User: Here is a nanobody and its target, a DUF2218 domain-containing protein from Micromonosporaceae. How does the starting design sit?

Target sequence: MPTTTATVRTDRPERYIKQLVSHMGRKIPAELATDGTGTLRFPTGGRVTLTPTDGALILLADATDAAGLAAAEDVVARHLIRFAAHEQLTVTWRPVGVDADAEDPR

Starting nanobody: QVQLQESGGGLVEAGGSLRLSCLGSGLTAYIVLMGWFRQAPGKEREFVASILPPSGRTNYADSVKGRFTISRDNAKNTVYLQMSSLKPEDTAVYYCAGRLSEGRAVWGQGTQVTVSS

Co-folded model of the target and the binder:
């Protein structure tokens, strides 16, 4: 399954997760865990997990195919940018290796 | 920032089982991928297994499929490698590794697993 991640710098990760889960939950399965992690499941086969950290919102997207991945990425990014218009959030997706992603020696 | 510590290695007879643990500390919320690698003396390090913490999706090297299981306990910031049906060729130093959301990797110090015939 193709997989990407984005690190969104913000002082309000929990706020945006809650807002996105609430907004999308009217249309798609969306869950907010007790630890503040959000999960969105898209009908196009995509899934996005939103994890709060101190100073950032970590996004992890995966899907059954590339088209589903791109659709989920686009929906999440557009909504976050719109919700945070005053903050000018940047969402940049990068691939995540899952099978042969060898780590460099230290 | 992020530190990883392995435990659970040791000496075990062929056909036996062993469970490795990898404890994360620090800014562990930044870890988007966790995995196990191993290196036998005189050989290159090789991938063993990985897990995507949020989704729980796993991946395995062909040489360990059906024998090893990777899992995570998010509440304990710990990743496990359950090893079963061990063979002498599984003898190696096993390393826990994590990939951060910005792309950087972090490594544990390694734990020795020795499988006697």
């Amino acid at each position: 399954m193709p997989t990407t991640t984005a690190t969104v710098r913000t002082d309000r990760p929990e706020r945006y997760i809650k807002q996105l889960v609430s907004h999308m939950g009217r249309k798609i399965p969306a869950e907010l865990a007790t630890d503040g992690t959000g999960t969105l499941r898209f009908p196009t086969g995509g899934r996005v997990t939103l994890t709060p950290t101190d100073g950032a919102l970590i996004l992890l997207a995966d899907a059954t195919d590339a088209a589903g991945l791109a659709a989920a990425e686009d929906v999440v990014a557009r909504h976050l940018i719109r919700f945070a218009a005053h903050e000018q959030l940047t969402v940049t997706w990068r691939p995540v290796g899952v099978d042969a992603d060898a780590e460099d020696p230290r | 920032q992020v530190q990883l510590q392995e435990s659970g290695g040791g000496l075990v007879e062929a056909g036996g089982s062993l469970r490795l643990s990898c404890l994360g500390s620090g800014l562990t919320a930044y870890i988007v991928l966790m995995g196990w690698f191993r290196q036998a003396p005189g050989k290159e390090r090789e991938f063993v297994a990985s897990i995507l913490p949020p989704s729980g999706r796993t991946n395995y090297a062909d040489s360990v499929k059906g024998r090893f299981t990777i899992s995570r306990d998010n509440a304990k910031n710990t990743v496990y490698l359950q090893m079963s049906s061990l063979k002498p060729e599984d003898t190696a130093v096993y390393y826990c590794a994590g990939r951060l959301s910005e792309g950087r990797a972090v490594w544990g110090q390694g734990t020795q697993v020795t499988v006697s015939s």

Advisor: All structures and binding effects here are computed predictions, not measurements. Numbering runs sequentially along each chain, without an antibody scheme.

The binder lies across the target's strands and a neighboring loop. In CDR1, Y30 touches target T53 and I58, and L33 meets target V96. In CDR2, L52 and P54 rest on target L60, while R57 pairs with target D62. In CDR3, S101 hydrogen-bonds to target T7, and R99 forms salt bridges with target D101 and E103. This design is the reference until a trial beats it.

User: Is the variant with A29V and N59L a stronger binder?

Advisor: No, it is predicted to be weaker. Binder A29 rests against target T53, while N59 in CDR2 has no lasting contact. The variant cannot be placed reliably, so neither swap can be singled out.

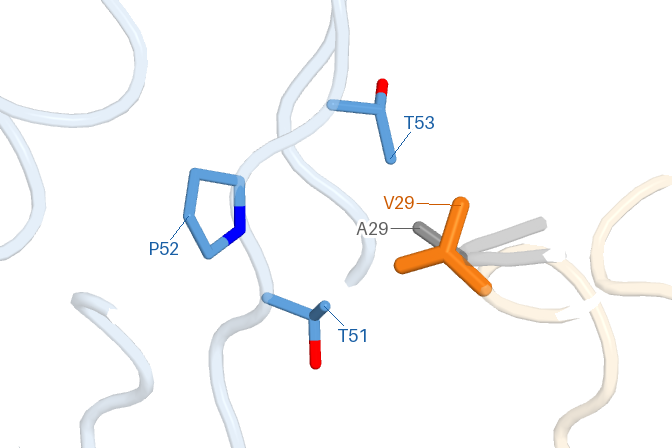
A29V near target T51, P52 and T53, with the old side chain gray, the new one orange and target residues blue. Only one of the repeated predictions is pictured each time, with dashes for its possible hydrogen bonds; the text goes by what most predictions agree on, which may be fewer bonds.

User: Suppose R99Y were present. Would the binder become poorer?

Advisor: Yes, poorer in the prediction. Tyrosine has no positive charge to sustain the salt bridges to target D101 and E103, which may be why the pose becomes uncertain.

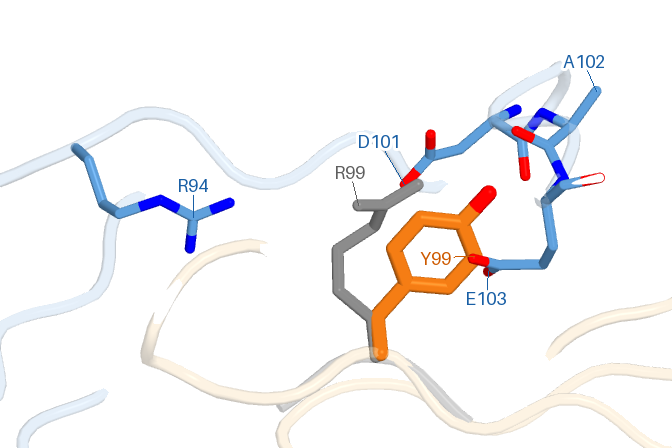
R99Y laid onto the reference pose, near target R94, D101, A102 and E103.

User: What happens to affinity when L33H is introduced?

Advisor: Predicted affinity falls, and no dependable pose emerges. Leucine lies against target V96, and a short, rigid, polar ring may fit there less well.

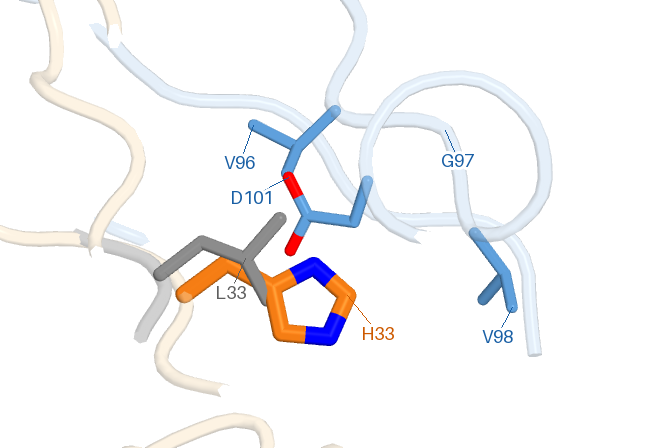
L33H beside target V96, G97, V98 and D101.

User: Is the L52E variant a stronger binder?

Advisor: No, weaker in the model. Binder L52 touches target T3 and L60, and the variant's placement is unclear. A carboxylate is probably costly to bury against that leucine.

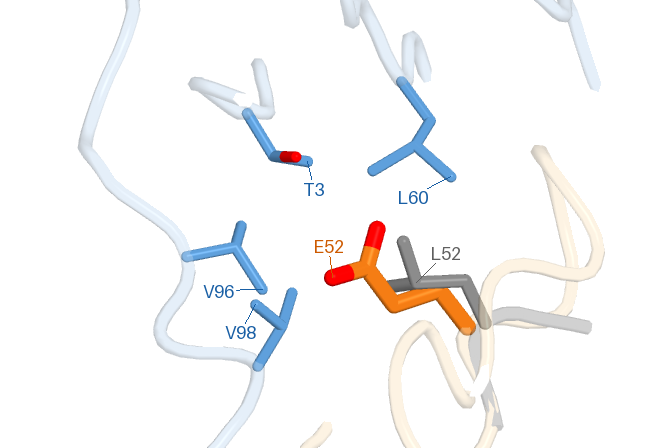
L52E laid onto the reference pose, near target T3, L60, V96 and V98.

User: Suppose L33K and A105R were both present. Would binding suffer?

Advisor: No, it is predicted to improve, and this becomes the reference. K33 keeps leucine's contact with target V96, adding a hydrogen bond to the target's G97 backbone and a salt bridge to its D99. In CDR3, where alanine had no stable contact, R105 bonds to the backbone of target V98 and D101 and touches its D104. Long, positive side chains plausibly suit this acidic loop, though the swaps share the credit.

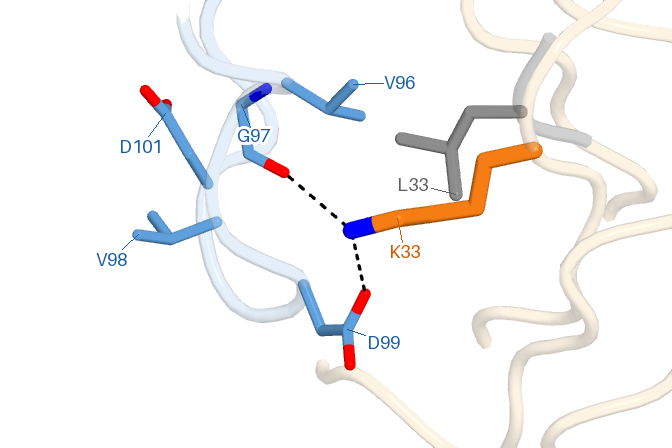
L33K with target V96, G97, V98, D99 and D101.

User: What does P54T do to affinity?

Advisor: Computed affinity falls sharply. Proline sits on target T49 and L60, and the variant has no trustworthy pose. In this design, CDR2 may depend on the ring's packing or stiffness.

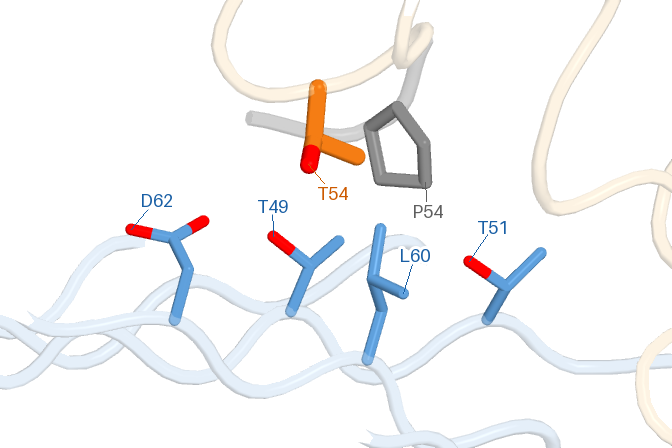
P54T near target T49, T51, L60 and D62.

User: Is the L52W variant stronger?

Advisor: No, it is predicted to be much weaker, with its position unresolved. Leucine now fits against target T3, L60 and D62. Tryptophan is also hydrophobic, so its bulk is the likely problem.

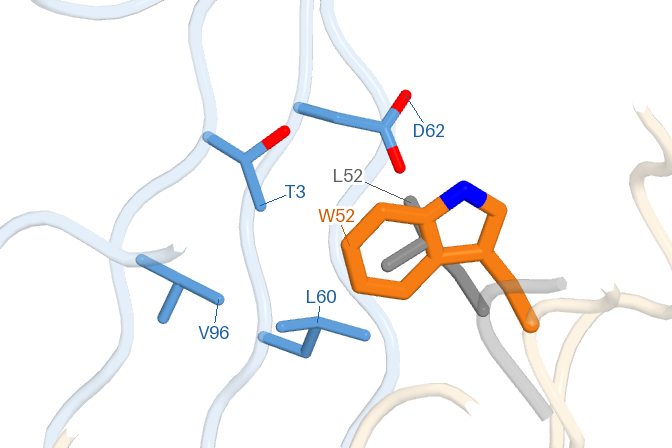
L52W near target T3, L60, D62 and V96.

User: Suppose Y30E were present. Would it be a poorer binder?

Advisor: Yes, the model makes it poorer. Tyrosine covers target T53 and I58, whereas glutamate holds no lasting contact, probably suiting that partly hydrophobic patch badly. Binder R99 also loses its salt bridge to target E103, and new packing elsewhere does not compensate.

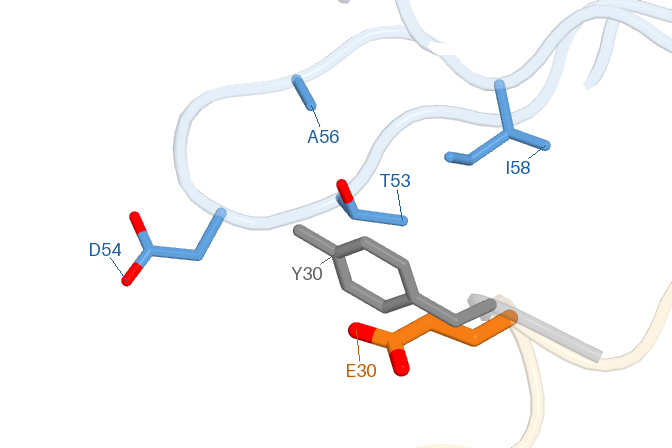
Y30E near target T53, D54, A56 and I58.

User: What happens to affinity with V32A?

Advisor: Predicted affinity drops steeply, and the pose becomes doubtful. Binder V32 in CDR1 meets target V96, so trimming it to a methyl group may leave a hydrophobic gap.

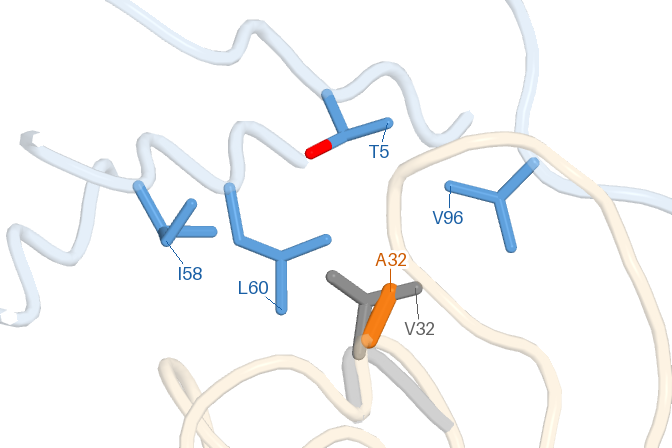
V32A laid onto the reference pose, near target T5, I58, L60 and V96.

User: Is the S55L variant a stronger binder?

Advisor: Yes, far stronger in the prediction, making it the new reference. In CDR2, serine touches target R47 and hydrogen-bonds to target D62. Leucine gives up the D62 bond, keeps a backbone hydrogen bond to R47, and spreads across target R47, T49, L60 and D62. Covering more of the strand surface seems to outweigh the lost bond. Nearby, binder R57 gains a hydrogen bond to target T3 as L52 loses touch with it.

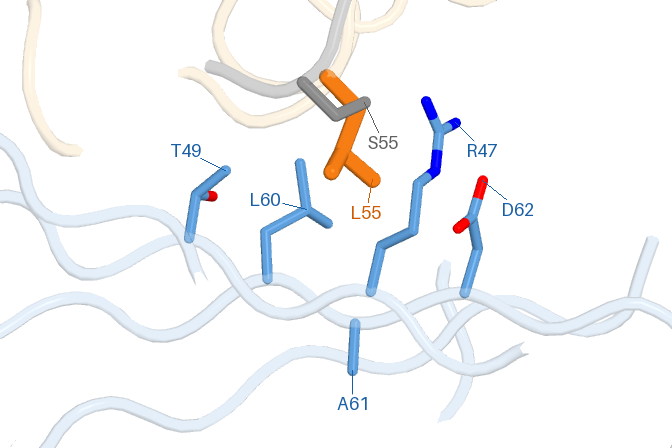
S55L with target R47, T49, L60, A61 and D62.

User: Suppose Y30F were added. Would binding be poorer?

Advisor: Yes, modelled binding is poorer. Phenylalanine still covers target T53 and I58, though binder R99 loses contact with target G97. The missing hydroxyl may matter, but the contacts give no clear explanation.

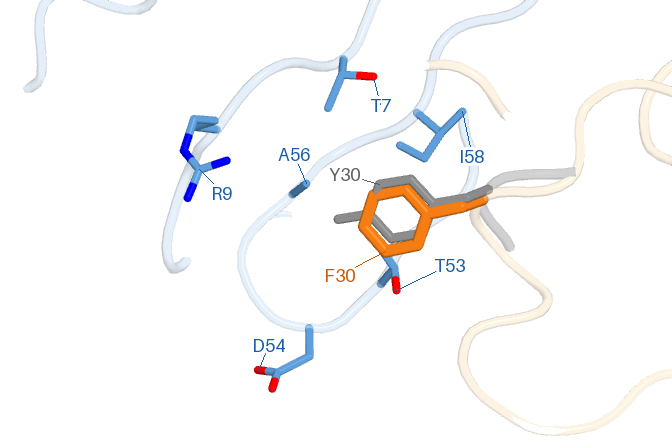
Y30F near target T7, R9, T53, D54, A56 and I58.

User: What happens to affinity when S101T and R105G come in together?

Advisor: It is expected to fall. T101 keeps serine's hydrogen bond to target T7 and adds contact with target I58. G105 loses arginine's bond to the target's V98 backbone, and binder F47, S50 and N59 all let go of target D99. A looser hold on that loop is a plausible cause, but neither swap is tried alone.

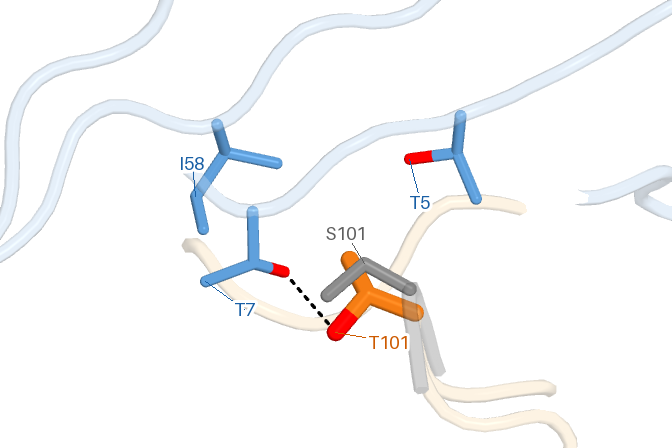
S101T with target T5, T7 and I58.

User: Is the variant with N59Y and S101Q stronger?

Advisor: No, it is predicted to be far weaker. Q101 keeps the bond to target T7 and adds contacts with target T5, A6, I58 and R94. However, Y59 loses asparagine's hydrogen bond to target D99, the pose shifts, and binder K33 loses its bonds to target G97 and D99. The new contacts apparently cannot replace the loop's, whichever swap is responsible.

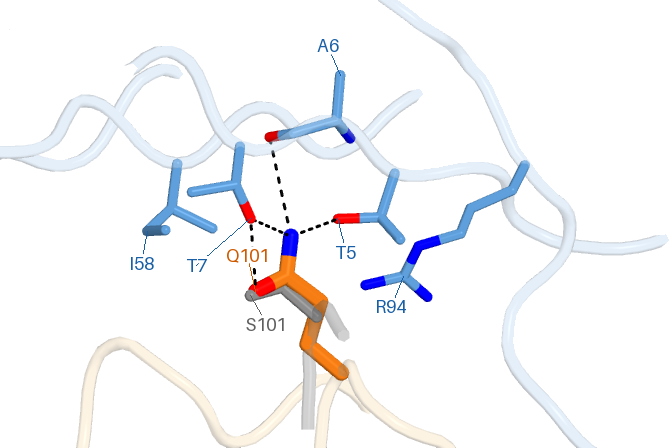
S101Q with target T5, A6, T7, I58 and R94.

User: Suppose Y30G were present. Would the binder be poorer?

Advisor: Yes, by prediction. Glycine only grazes target T53 and I58, and binder L55 loses its backbone bond to target R47. The ring's coverage probably helps, although phenylalanine suggests that a ring alone is not enough.

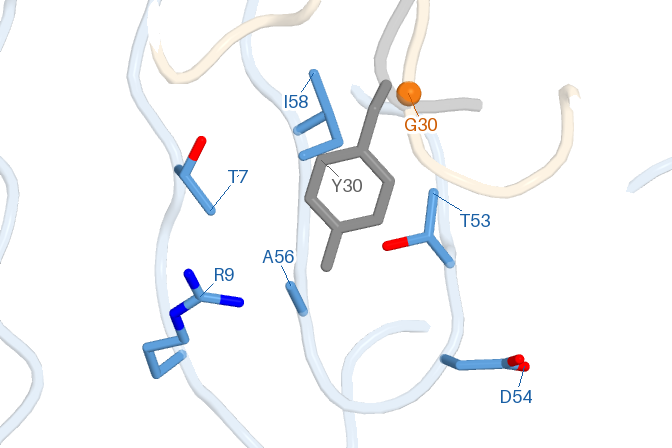
Y30G near target T7, R9, T53, D54, A56 and I58.

User: What does L52K do to affinity?

Advisor: Computed affinity falls a long way, with no convincing placement. Binder L52 lies on target L60. With either charge and a large ring all faring worse, this spot appears to need a medium-sized hydrophobic side chain.

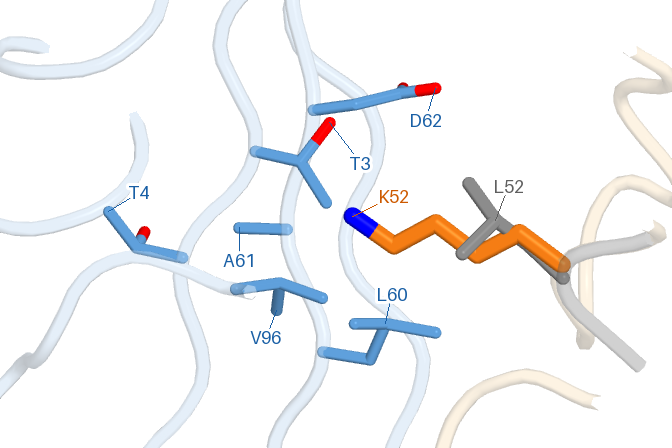
L52K laid onto the reference pose, near target T3, T4, L60, A61, D62 and V96.

User: Is the L55W variant a stronger binder?

Advisor: No, it is modelled as weaker. Tryptophan touches the same target residues as leucine, plus A61, but the backbone hydrogen bond to target R47 disappears. The larger ring may push CDR2 out of position.

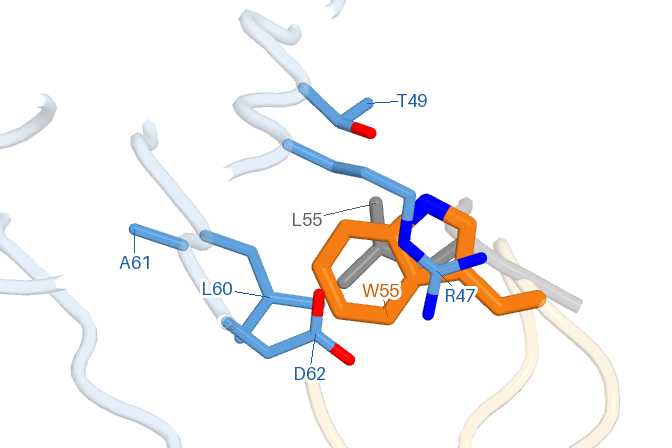
L55W with target R47, T49, L60, A61 and D62.

User: Suppose P54T were made in the current reference. Would the binder be poorer?

Advisor: No, it is predicted to be better, and it becomes the reference. Threonine gives up proline's contact with target L60 but stays against target T49 and hydrogen-bonds to it, while binder L55 extends to target A61. The only difference from the earlier P54T trial is S55L. Perhaps leucine now covers target L60 and steadies CDR2, freeing position 54 to make a polar contact.

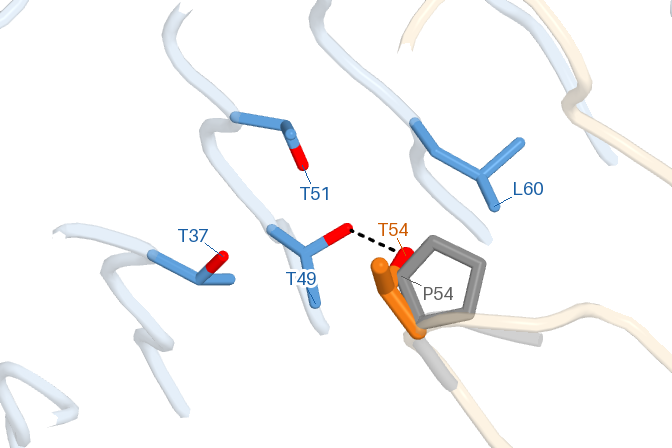
P54T with target T37, T49, T51 and L60.

User: What happens to affinity when R57Y is introduced?

Advisor: Predicted affinity falls. Arginine touches target M1, hydrogen-bonds to target T3 and forms a salt bridge with target D62, although it lies near the like charge of target R47. Tyrosine keeps the M1 contact and hydrogen-bonds to D62, but loses the T3 bond and the charge pairing. Those seem worth more than relief from repulsion.

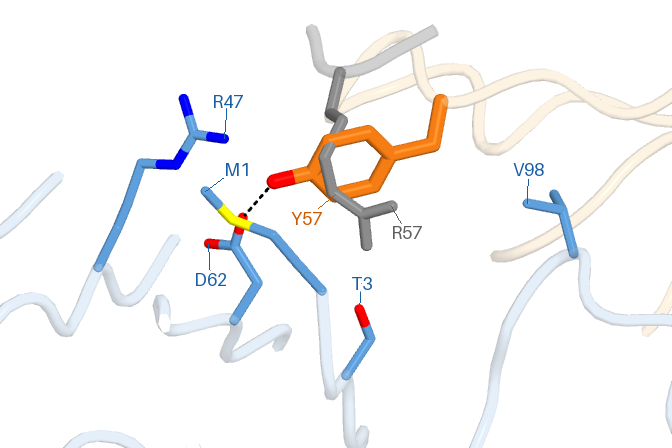
R57Y with target M1, T3, R47, D62 and V98.

User: Is the R57I variant stronger?

Advisor: No, much weaker in the model. Isoleucine merely rests against target D62, with none of arginine's polar bonds. Binder F47 and S50 also release target D99, and L55 leaves target T49. The drop from arginine to tyrosine to isoleucine suggests that D62 wants a polar partner, preferably a positive one.

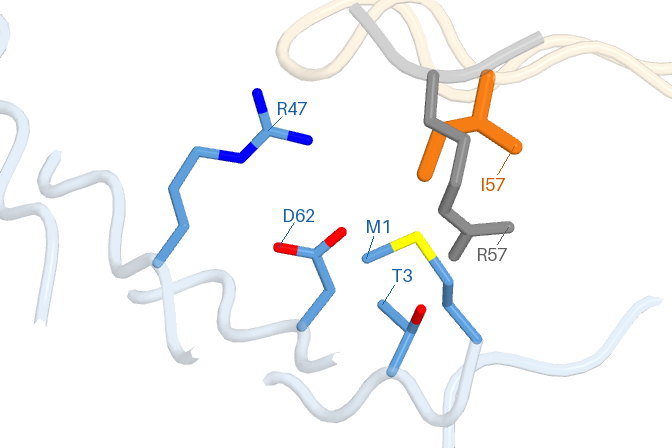
R57I near target M1, T3, R47 and D62.

User: Which design is best overall?

Advisor: The one carrying L33K, P54T, S55L and A105R. It is predicted to bind far better than the start, and its interface is modelled with confidence.

Final nanobody: QVQLQESGGGLVEAGGSLRLSCLGSGLTAYIVKMGWFRQAPGKEREFVASILPTLGRTNYADSVKGRFTISRDNAKNTVYLQMSSLKPEDTAVYYCAGRLSEGRRVWGQGTQVTVSS

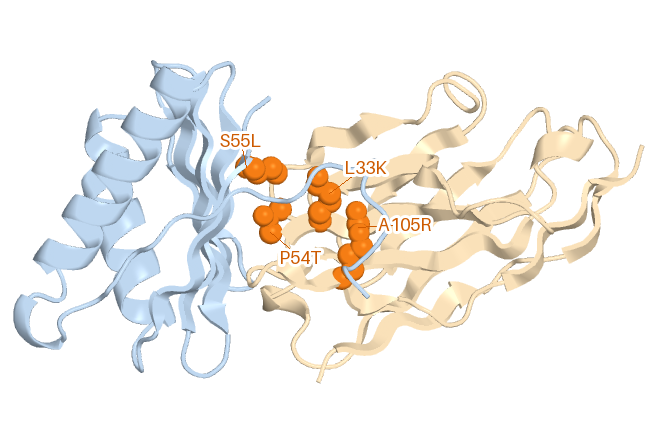
The whole final complex, with the target pale blue, the binder pale orange and side chains that differ from the start as orange spheres.

User: What does this target want from a binder?

Advisor: On the target's strands, the predictions favor well-fitted hydrophobic side chains with polar bonds around them. Binder L55 covers target T49 and L60, V32 meets target L60 and V96, and R57 pairs with target D62. Tyrosine is preferred at binder position 30, where it covers target T53 and I58 and, in the final design, hydrogen-bonds to target R9. Threonine at 54 is favored only alongside L55. Leucine is also best kept at 52, although it has no steady contact in the final model.

Along the target's acidic loop, they favor long, positive side chains and hydrogen-bond donors: binder K33 and R105, introduced together, with S50 and N59 also bonding to target D99.

They argue against charge at binder position 52, tryptophan at 52 or 55, shrinking 30 or 32, replacing R57 or R99 with the uncharged residues tried, and gaining contacts at the cost of the hold on target D99.